Substitutions in a nanobody designed against an Imm32 family immunity protein

The target was an Imm32 family immunity protein from Brevundimonas sp., or possibly one domain of it.

Target sequence: MPAATPEDQKAVSEIYDALWALVDRRTQPEQFPEFVATRHHENAVELAGNTDGLLLLAAYALRTAMAKHEGYHEHIDEVAFAKAGSVSVIISRL

Starting nanobody, numbered sequentially along the chain: QVQLVESGGGLVQAGGSLRLSCAASGRTLRIVIMGWFRQAPGKEREFVAAITRFYDRTYYADSVKGRFTISRDNAKNTVYLQMNSLKPEDTAVYYCAASDIAIRYYDSPDEYNYWGQGTQVTVSS

Predicted starting complex, target first:
């Protein structure tokens, strides 16, 4: 699979920083990023969140897409920004 | 880059208290977790406590539960470790650590990618 060029890596880093900065500016004591993954009937997984939770999900996916190595992965659970009760989500680069 | 600076270490008698501070500077917006590790001479670095950026979830090593409290001040990008009922066994260099990667094992040093230089805590009998 083609690796990202240095220009592409820089562009992704700037987009990623902008997403984080946006979420950080919007975060308040009662308005946290919220994300929850729920398994439905074993045929579907629902990924739900408020705007900021979904922006963080996108930021993690973006970083994972540009990873240098196959098999790079991120865990989205209670240590990151998932709500209590969420199933653990792993985003992996093939 | 992120820089972490610890302060508040020192010499204290057993049963006493200390409060450590860790100030983060630089590109801190992406930090998802901060924590404290400690290392006594001849031992491996061990987990003490951690606090998440979102929801302020806290985690503690069994050896410090009920005696140590981790907290965070969002306005100053600063994390604190309040250490009460100190024992000689708590003597160590205490390191602040942070990660901007969504990590799985909050109690593993290998999961943290930013580290301070450490502050000495000495608990005398």
């Amino acid at each position: 699979m083609p690796a990202a060029t240095p220009e592409d890596q820089k562009a992704v880093s700037e987009i990623y920083d902008a997403l984080w900065a946006l979420v950080d500016r919007r975060t308040q004591p009662e308005q946290f990023p919220e994300f929850v993954a729920t398994r439905h009937h074993e045929n579907a997984v629902e990924l739900a969140g408020n705007t900021d939770g979904l922006l963080l999900l996108a930021a993690y996916a973006l970083r994972t897409a540009m990873a240098k190595h196959e098999g790079y992965h991120e865990h989205i659970d209670e240590v990151a920004f998932a709500k209590a009760g969420s199933v653990s989500v792993i985003i992996s680069r093939l | 880059q992120v820089q972490l600076v610890e302060s508040g270490g020192g010499l204290v008698q057993a049963g006493g208290s200390l409060r450590l501070s860790c100030a983060a500077s630089g590109r801190t917006l992406r930090i998802v977790i901060m924590g404290w590790f400690r290392q006594a001479p001849g031992k491996e670095r061990e987990f003490v406590a951690a606090i998440t950026r979102f929801y302020d979830r806290t985690y503690y090593a069994d050896s410090v539960k009920g005696r140590f409290t981790i907290s965070r001040d969002n306005a100053k990008n600063t994390v604190y470790l309040q250490m009460n009922s100190l024992k000689p066994e708590d003597t160590a260099v205490y390191y602040c650590a942070a990660s901007d990667i969504a990590i799985r094992y909050y109690d593993s040093p290998d999961e943290y990618n930013y580290w301070g230089q450490g502050t000495q805590v000495t608990v005398s009998s």

All structures and effects on binding described here were computed, and none was measured.

The first step combined R to Y at position 27 and I to L at 33 in CDR1, F to L at 54 in CDR2, and Y to H at 106 in CDR3. The binder's R27 had formed a salt bridge with target D17, F54 had rested against target W20, P33, L56 and F81, and I33 and Y106 had grazed target V79. The combination was predicted to be damaging and was dropped. No reliable pose emerged. Losing the salt bridge or shrinking the aromatic anchor could explain this, but neither was tested alone.

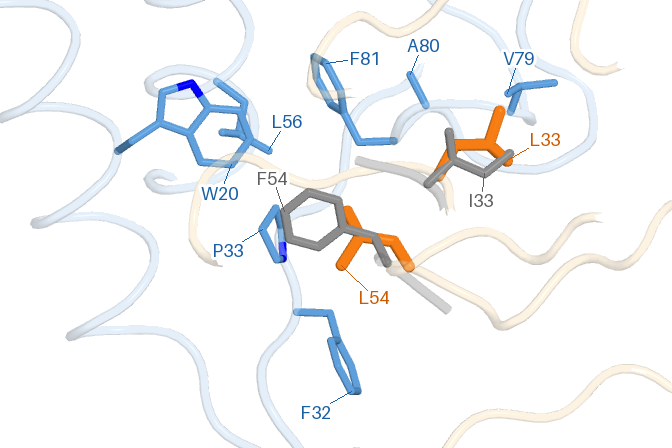
F to L at 54 and I to L at 33 near target W20, P33, L56, V79 and F81, with old side chains gray, new ones orange and target residues blue. Throughout, dashed lines are the polar contacts of just the one model drawn; a bond that most other predictions lack is treated as absent in the text.

The second step changed V to I at position 32, R to K at 53, Y to G at 55 and A to S at 102. V32 had touched target W20, and R53 had paired with target D24. Y55 had lain against target F32 and hydrogen-bonded to the P33 backbone, while A102 had met target Y60 and bonded to E74 through its backbone. This set was computed to be unfavorable, leaving the starting design in place. Its placement was uncertain, and removal of the tyrosine ring was only one possible cause.

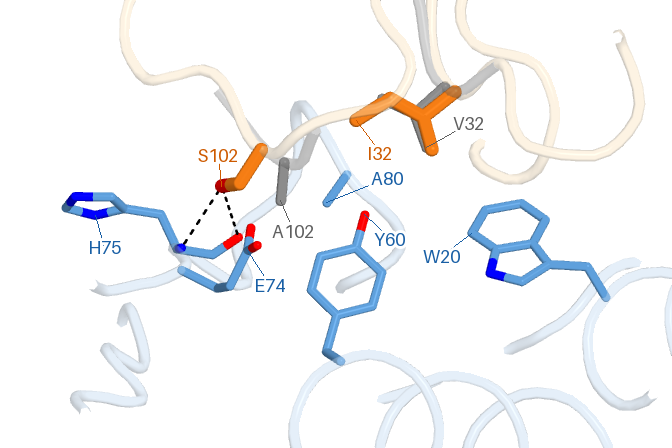
A to S at 102 and V to I at 32, with target W20, Y60, E74 and A80.

Next came Y to A at position 55 alone, where the tyrosine had contacted target F32 and P33. It was predicted to be damaging and was not kept. The complex could not be modelled with confidence, suggesting that a methyl group could not replace the ring against this target loop.

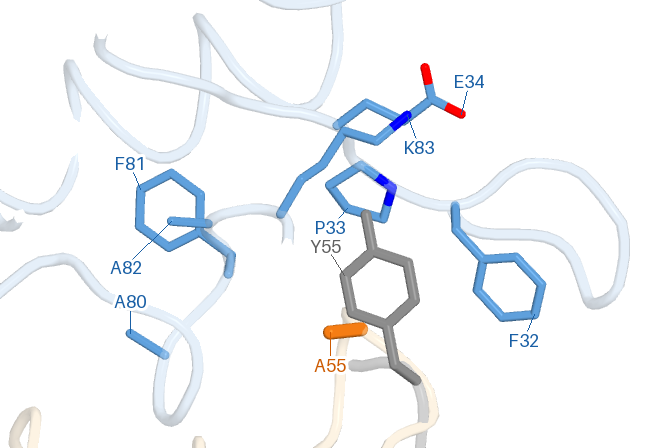
Y to A at 55 beside target F32, P33 and A82.

The fourth step changed R to Y at position 57 in CDR2. The arginine had leaned on target E78 and hydrogen-bonded to the backbones of E78 and A82. The substitution was predicted to be tolerated, with no clear gain, so the running best stood. Tyrosine packed against target E78 and A84 and bonded to the A84 backbone, while binder Y55 reached target A82 and binder Y59 bonded to E78. One set of loop contacts had apparently been traded for an equivalent one.

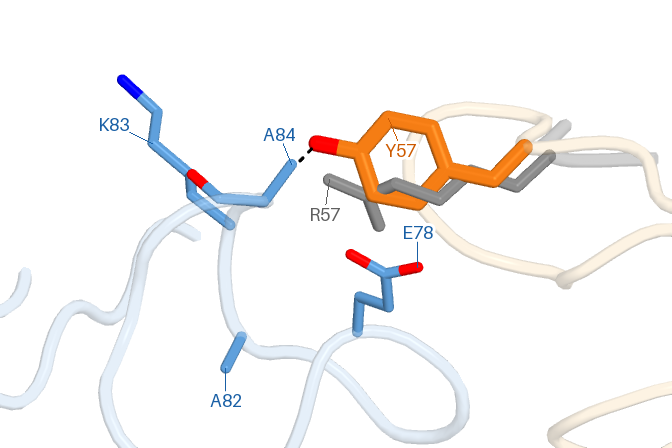
R to Y at 57, with target E78, A82, K83 and A84.

The fifth step substituted I to F at position 103, a CDR3 residue that had only brushed target D77 and V79. The result was computed to be unfavorable, and isoleucine stayed. No dependable pose was found; the rigid ring may have been too bulky beside the target's strand.

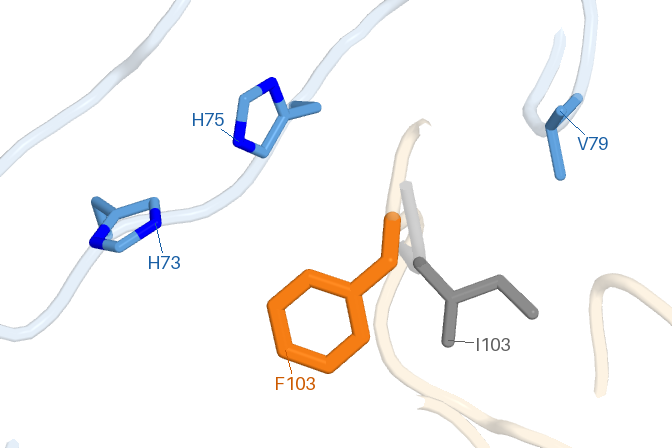
I to F at 103 near target H73, H75 and V79.

The sixth step joined R to Y at position 57 with Y to F at 59, I to R at 101 and R to H at 104. R57 had held the target's E78 loop, Y59 had skimmed target E78 and V79, I101 had grazed target R63, Y72 and E74, and R104 had rested on target H75. Together they were predicted to be advantageous, and all four entered the running best. Y57 again bonded to the target's A84 backbone, while F59 and R101 made only marginal contact. H104 packed on target H75 and D77 and hydrogen-bonded to D77. Binder A102 also gained a backbone-to-backbone bond with target H75, and binder Y106 settled onto V79. A closer fit of CDR3 along the strand was a plausible reason, though no single substitution could be credited.

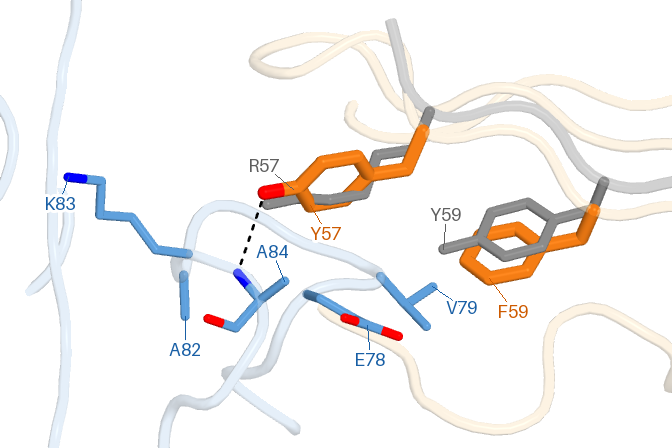
R to Y at 57 and Y to F at 59, with target E78, V79 and A84.

The seventh step changed I to E at position 33, which had lightly touched target V79. This was predicted to be severely damaging and was discarded. The model gave no trustworthy pose, perhaps because a carboxylate was poorly accommodated beside a nonpolar valine in an already acidic loop.

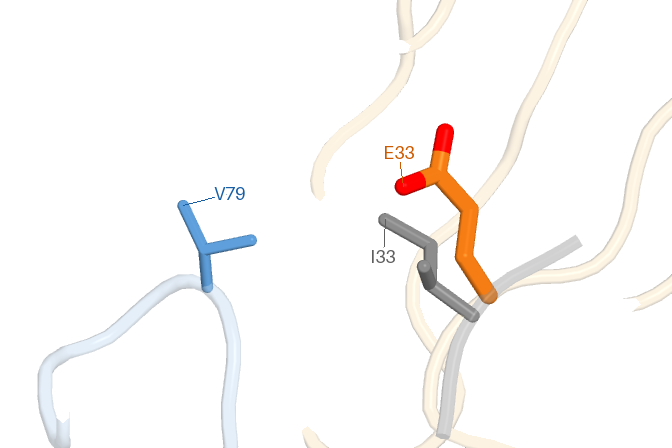
I to E at 33 next to target V79.

The eighth step made the substitution Y to K at position 55, whose ring by then lay against target F32, A82 and K83, with a hydrogen bond to the P33 backbone. It was computed to be strongly unfavorable, and tyrosine was retained. The pose was again uncertain. As with alanine, loss of the broad aromatic surface was the likely cost, possibly compounded by positive charge near target K83.

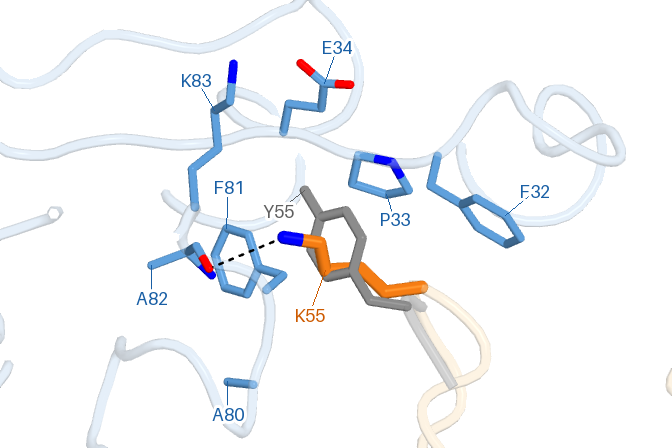
Y to K at 55 among target F32, P33, A82 and K83.

In the ninth step, V to I at position 32 was tried by itself, at the site where valine had touched target W20. The substitution was predicted to be advantageous and joined the running best. Isoleucine packed against target A80, so its extra carbon probably filled a small nonpolar gap. Its benefit here also suggested that the second step had suffered from its other substitutions.

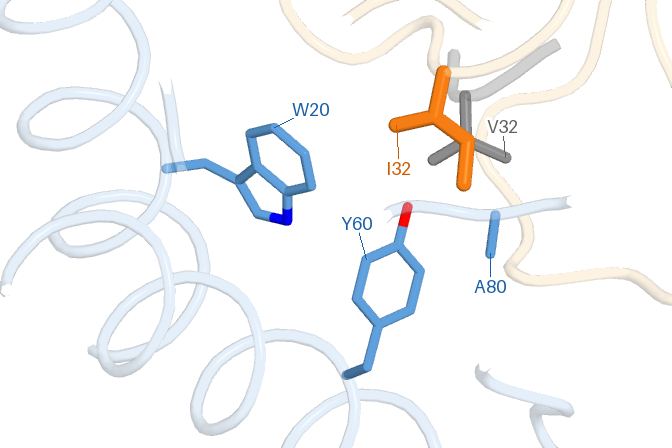
V to I at 32, with target W20, Y60 and A80.

The tenth step changed T to D at position 52 in CDR2, where threonine had packed on target V79. The prediction was that this would be very damaging, and it was rejected. No confident arrangement was obtained. Aspartate lacked threonine's methyl group and would have brought a negative charge close to target V79 and E78.

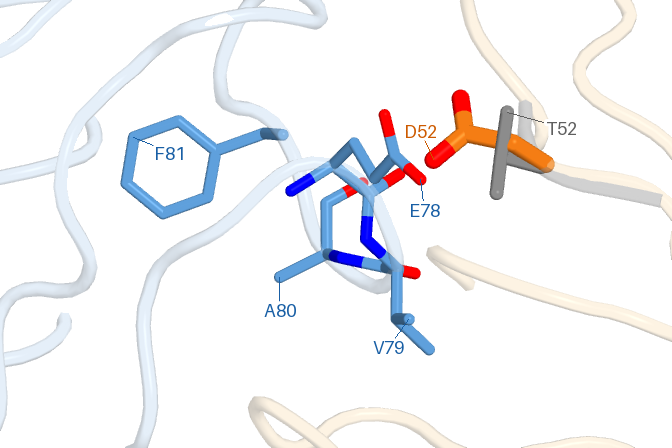
T to D at 52, laid onto the earlier design's pose, near target E78, V79 and F81.

The eleventh step tried T to I at position 52, at the same contact with target V79. This was computed to be highly unfavorable, so threonine remained. The variant had no reliable pose. Since an uncharged replacement also fared badly, the site seemed to need threonine's small size or its hydroxyl.

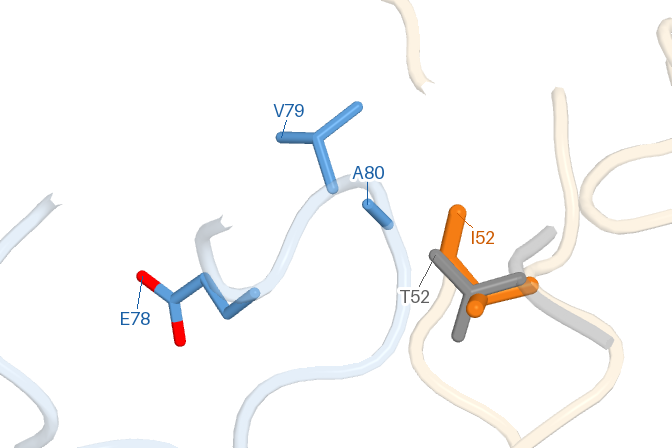
T to I at 52 beside target E78, V79 and A80.

The twelfth step substituted L to N at position 29 in CDR1, where leucine had rested on target D24. Computed to be favorable, the variant became the running best. Asparagine kept the same contact. A polar amide may have suited an acidic neighbor better, but the contacts themselves did not explain the gain.

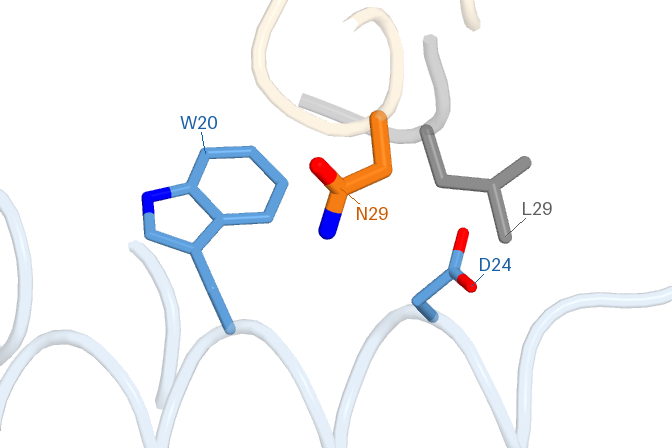
L to N at 29, with target W20 and D24.

The thirteenth step changed Y to F at position 57. The tyrosine had packed on target E78, K83 and A84 and bonded to the A84 backbone. Removing its hydroxyl was predicted to be severely damaging, and the running best was unchanged. Phenylalanine still touched target E78 and A84, but the hydrogen bond and the K83 contact disappeared. Binder I103 also lost its backbone bond to target H75 and its packing on V79, suggesting that the hydroxyl helped to seat CDR3 as well.

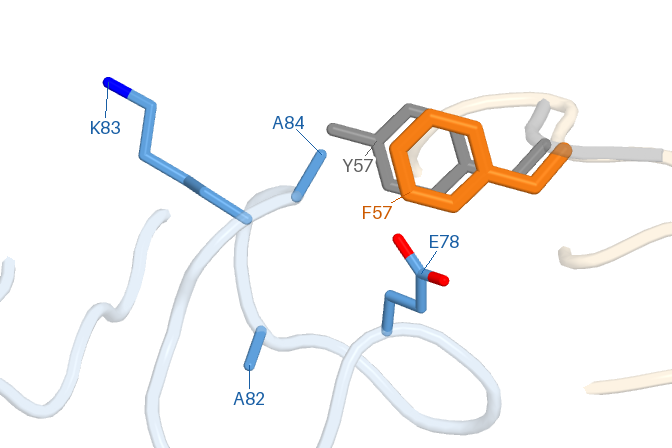
Y to F at 57, with target E78, K83 and A84.

Y to L at position 57 followed, replacing the same tyrosine on the target's E78 to A84 loop. The computed effect was strongly unfavorable, and leucine was not adopted. It reached only target E78, and binder I103 lost the same contacts as before. Nonpolar packing alone appeared insufficient here.

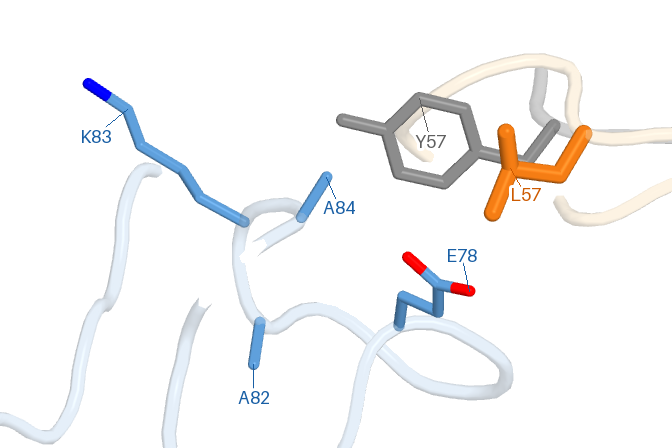
Y to L at 57 near target E78, K83 and A84.

The fifteenth step returned to T to I at position 52, now with N29 in the binder and threonine still against target V79. Once more it was predicted to be very damaging and was set aside. This time a pose was obtained, with isoleucine on target V79. Binder Y55 gained packing on target F81 and bonds to the F81 and K83 backbones, but binder I103 lost its backbone bond to target H75. The larger residue may have shifted the nanobody at the expense of CDR3.

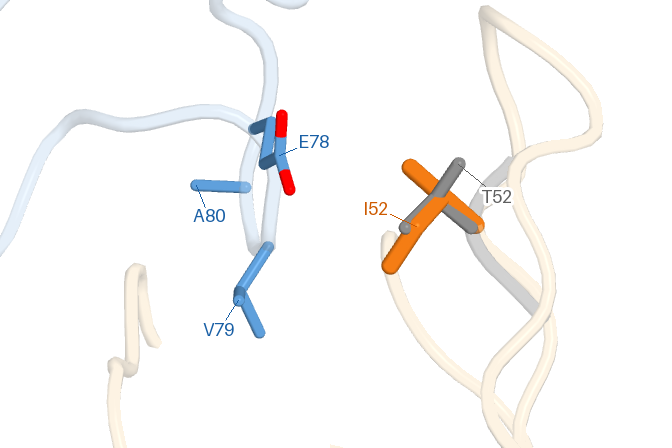
T to I at 52, with target E78, V79 and A80.

The sixteenth step changed Y to H at position 57, where tyrosine had contacted target E78, K83 and A84. Histidine was predicted to be tolerated, but without a clear advantage it was not carried forward. It preserved that packing and bonded to the target's E78 backbone, while binder Y55 gained contact with target F81. Arginine, tyrosine and histidine could each hydrogen-bond to this loop's backbone, which probably set them apart from phenylalanine and leucine.

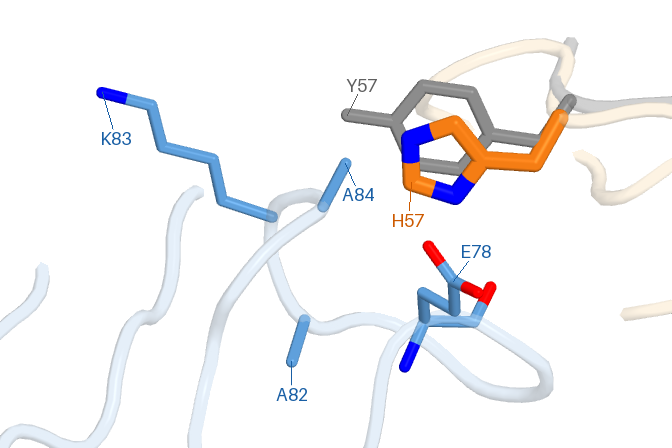
Y to H at 57, with target E78, A82, K83 and A84.

The seventeenth step combined N to F at position 29, Y to G at 55, F to Y at 59 and H to R at 104. N29 had touched target D24, Y55 target F32, A82 and K83, and F59 target E78 and V79, while H104 had rested on target H75 and bonded to D77. The set was computed to be highly unfavorable and was abandoned. No credible pose remained. Loss of Y55 fitted the earlier results, although the other substitutions may have contributed.

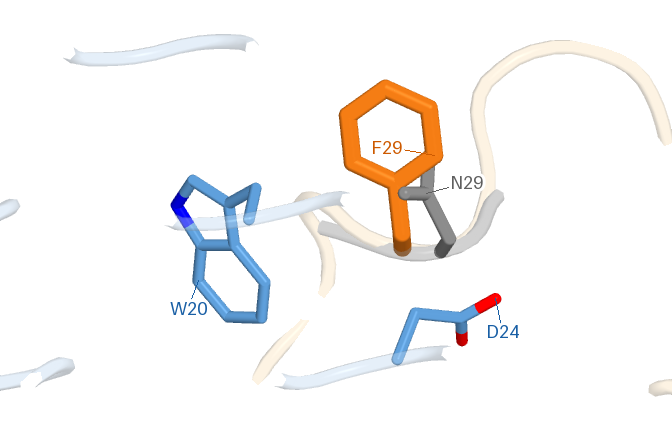
N to F at 29, laid onto the earlier design's pose, near target W20 and D24.

The best design overall was that of the twelfth step, carrying N29, I32, Y57, F59, R101 and H104. It was predicted to be far more favorable than the start, with a moderately confident interface.

Final sequence: QVQLVESGGGLVQAGGSLRLSCAASGRTNRIIIMGWFRQAPGKEREFVAAITRFYDYTFYADSVKGRFTISRDNAKNTVYLQMNSLKPEDTAVYYCAASDRAIHYYDSPDEYNYWGQGTQVTVSS

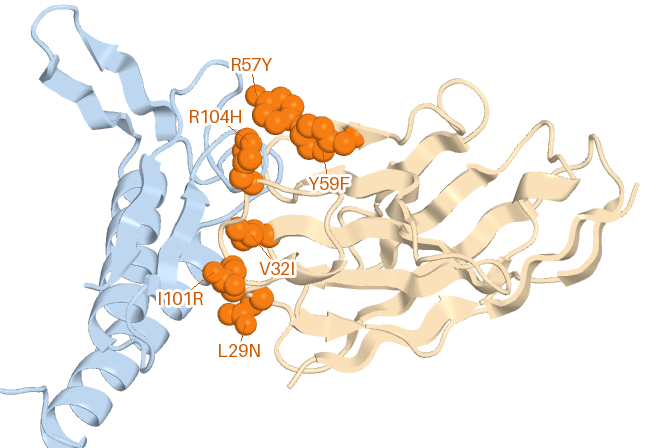
The whole final complex, with the target pale blue, the binder pale orange and side chains that differ from the start as orange spheres.

Taken together, the predictions favored a binder that met the target's acidic helix face with arginines at 27 and 30 for D17 and at 53 for D24, although these were never varied alone. They preferred asparagine to leucine at 29, and isoleucine to valine at 32, against target W20 and A80. In CDR2 they favored threonine at 52 on target V79, aromatic rings at 54 and 55 around target F32, and a side chain at 57 able to hydrogen-bond to the backbone of the E78 to A84 loop. In the modelled CDR3, D100 paired with target R63, residues 101 to 103 bonded along the H73 to H75 strand, and H104 reached target D77. The predictions argued against acidic residues at 33 or 52, extra bulk at 52 or 103, removal of the ring at 55, and a purely nonpolar side chain at 57.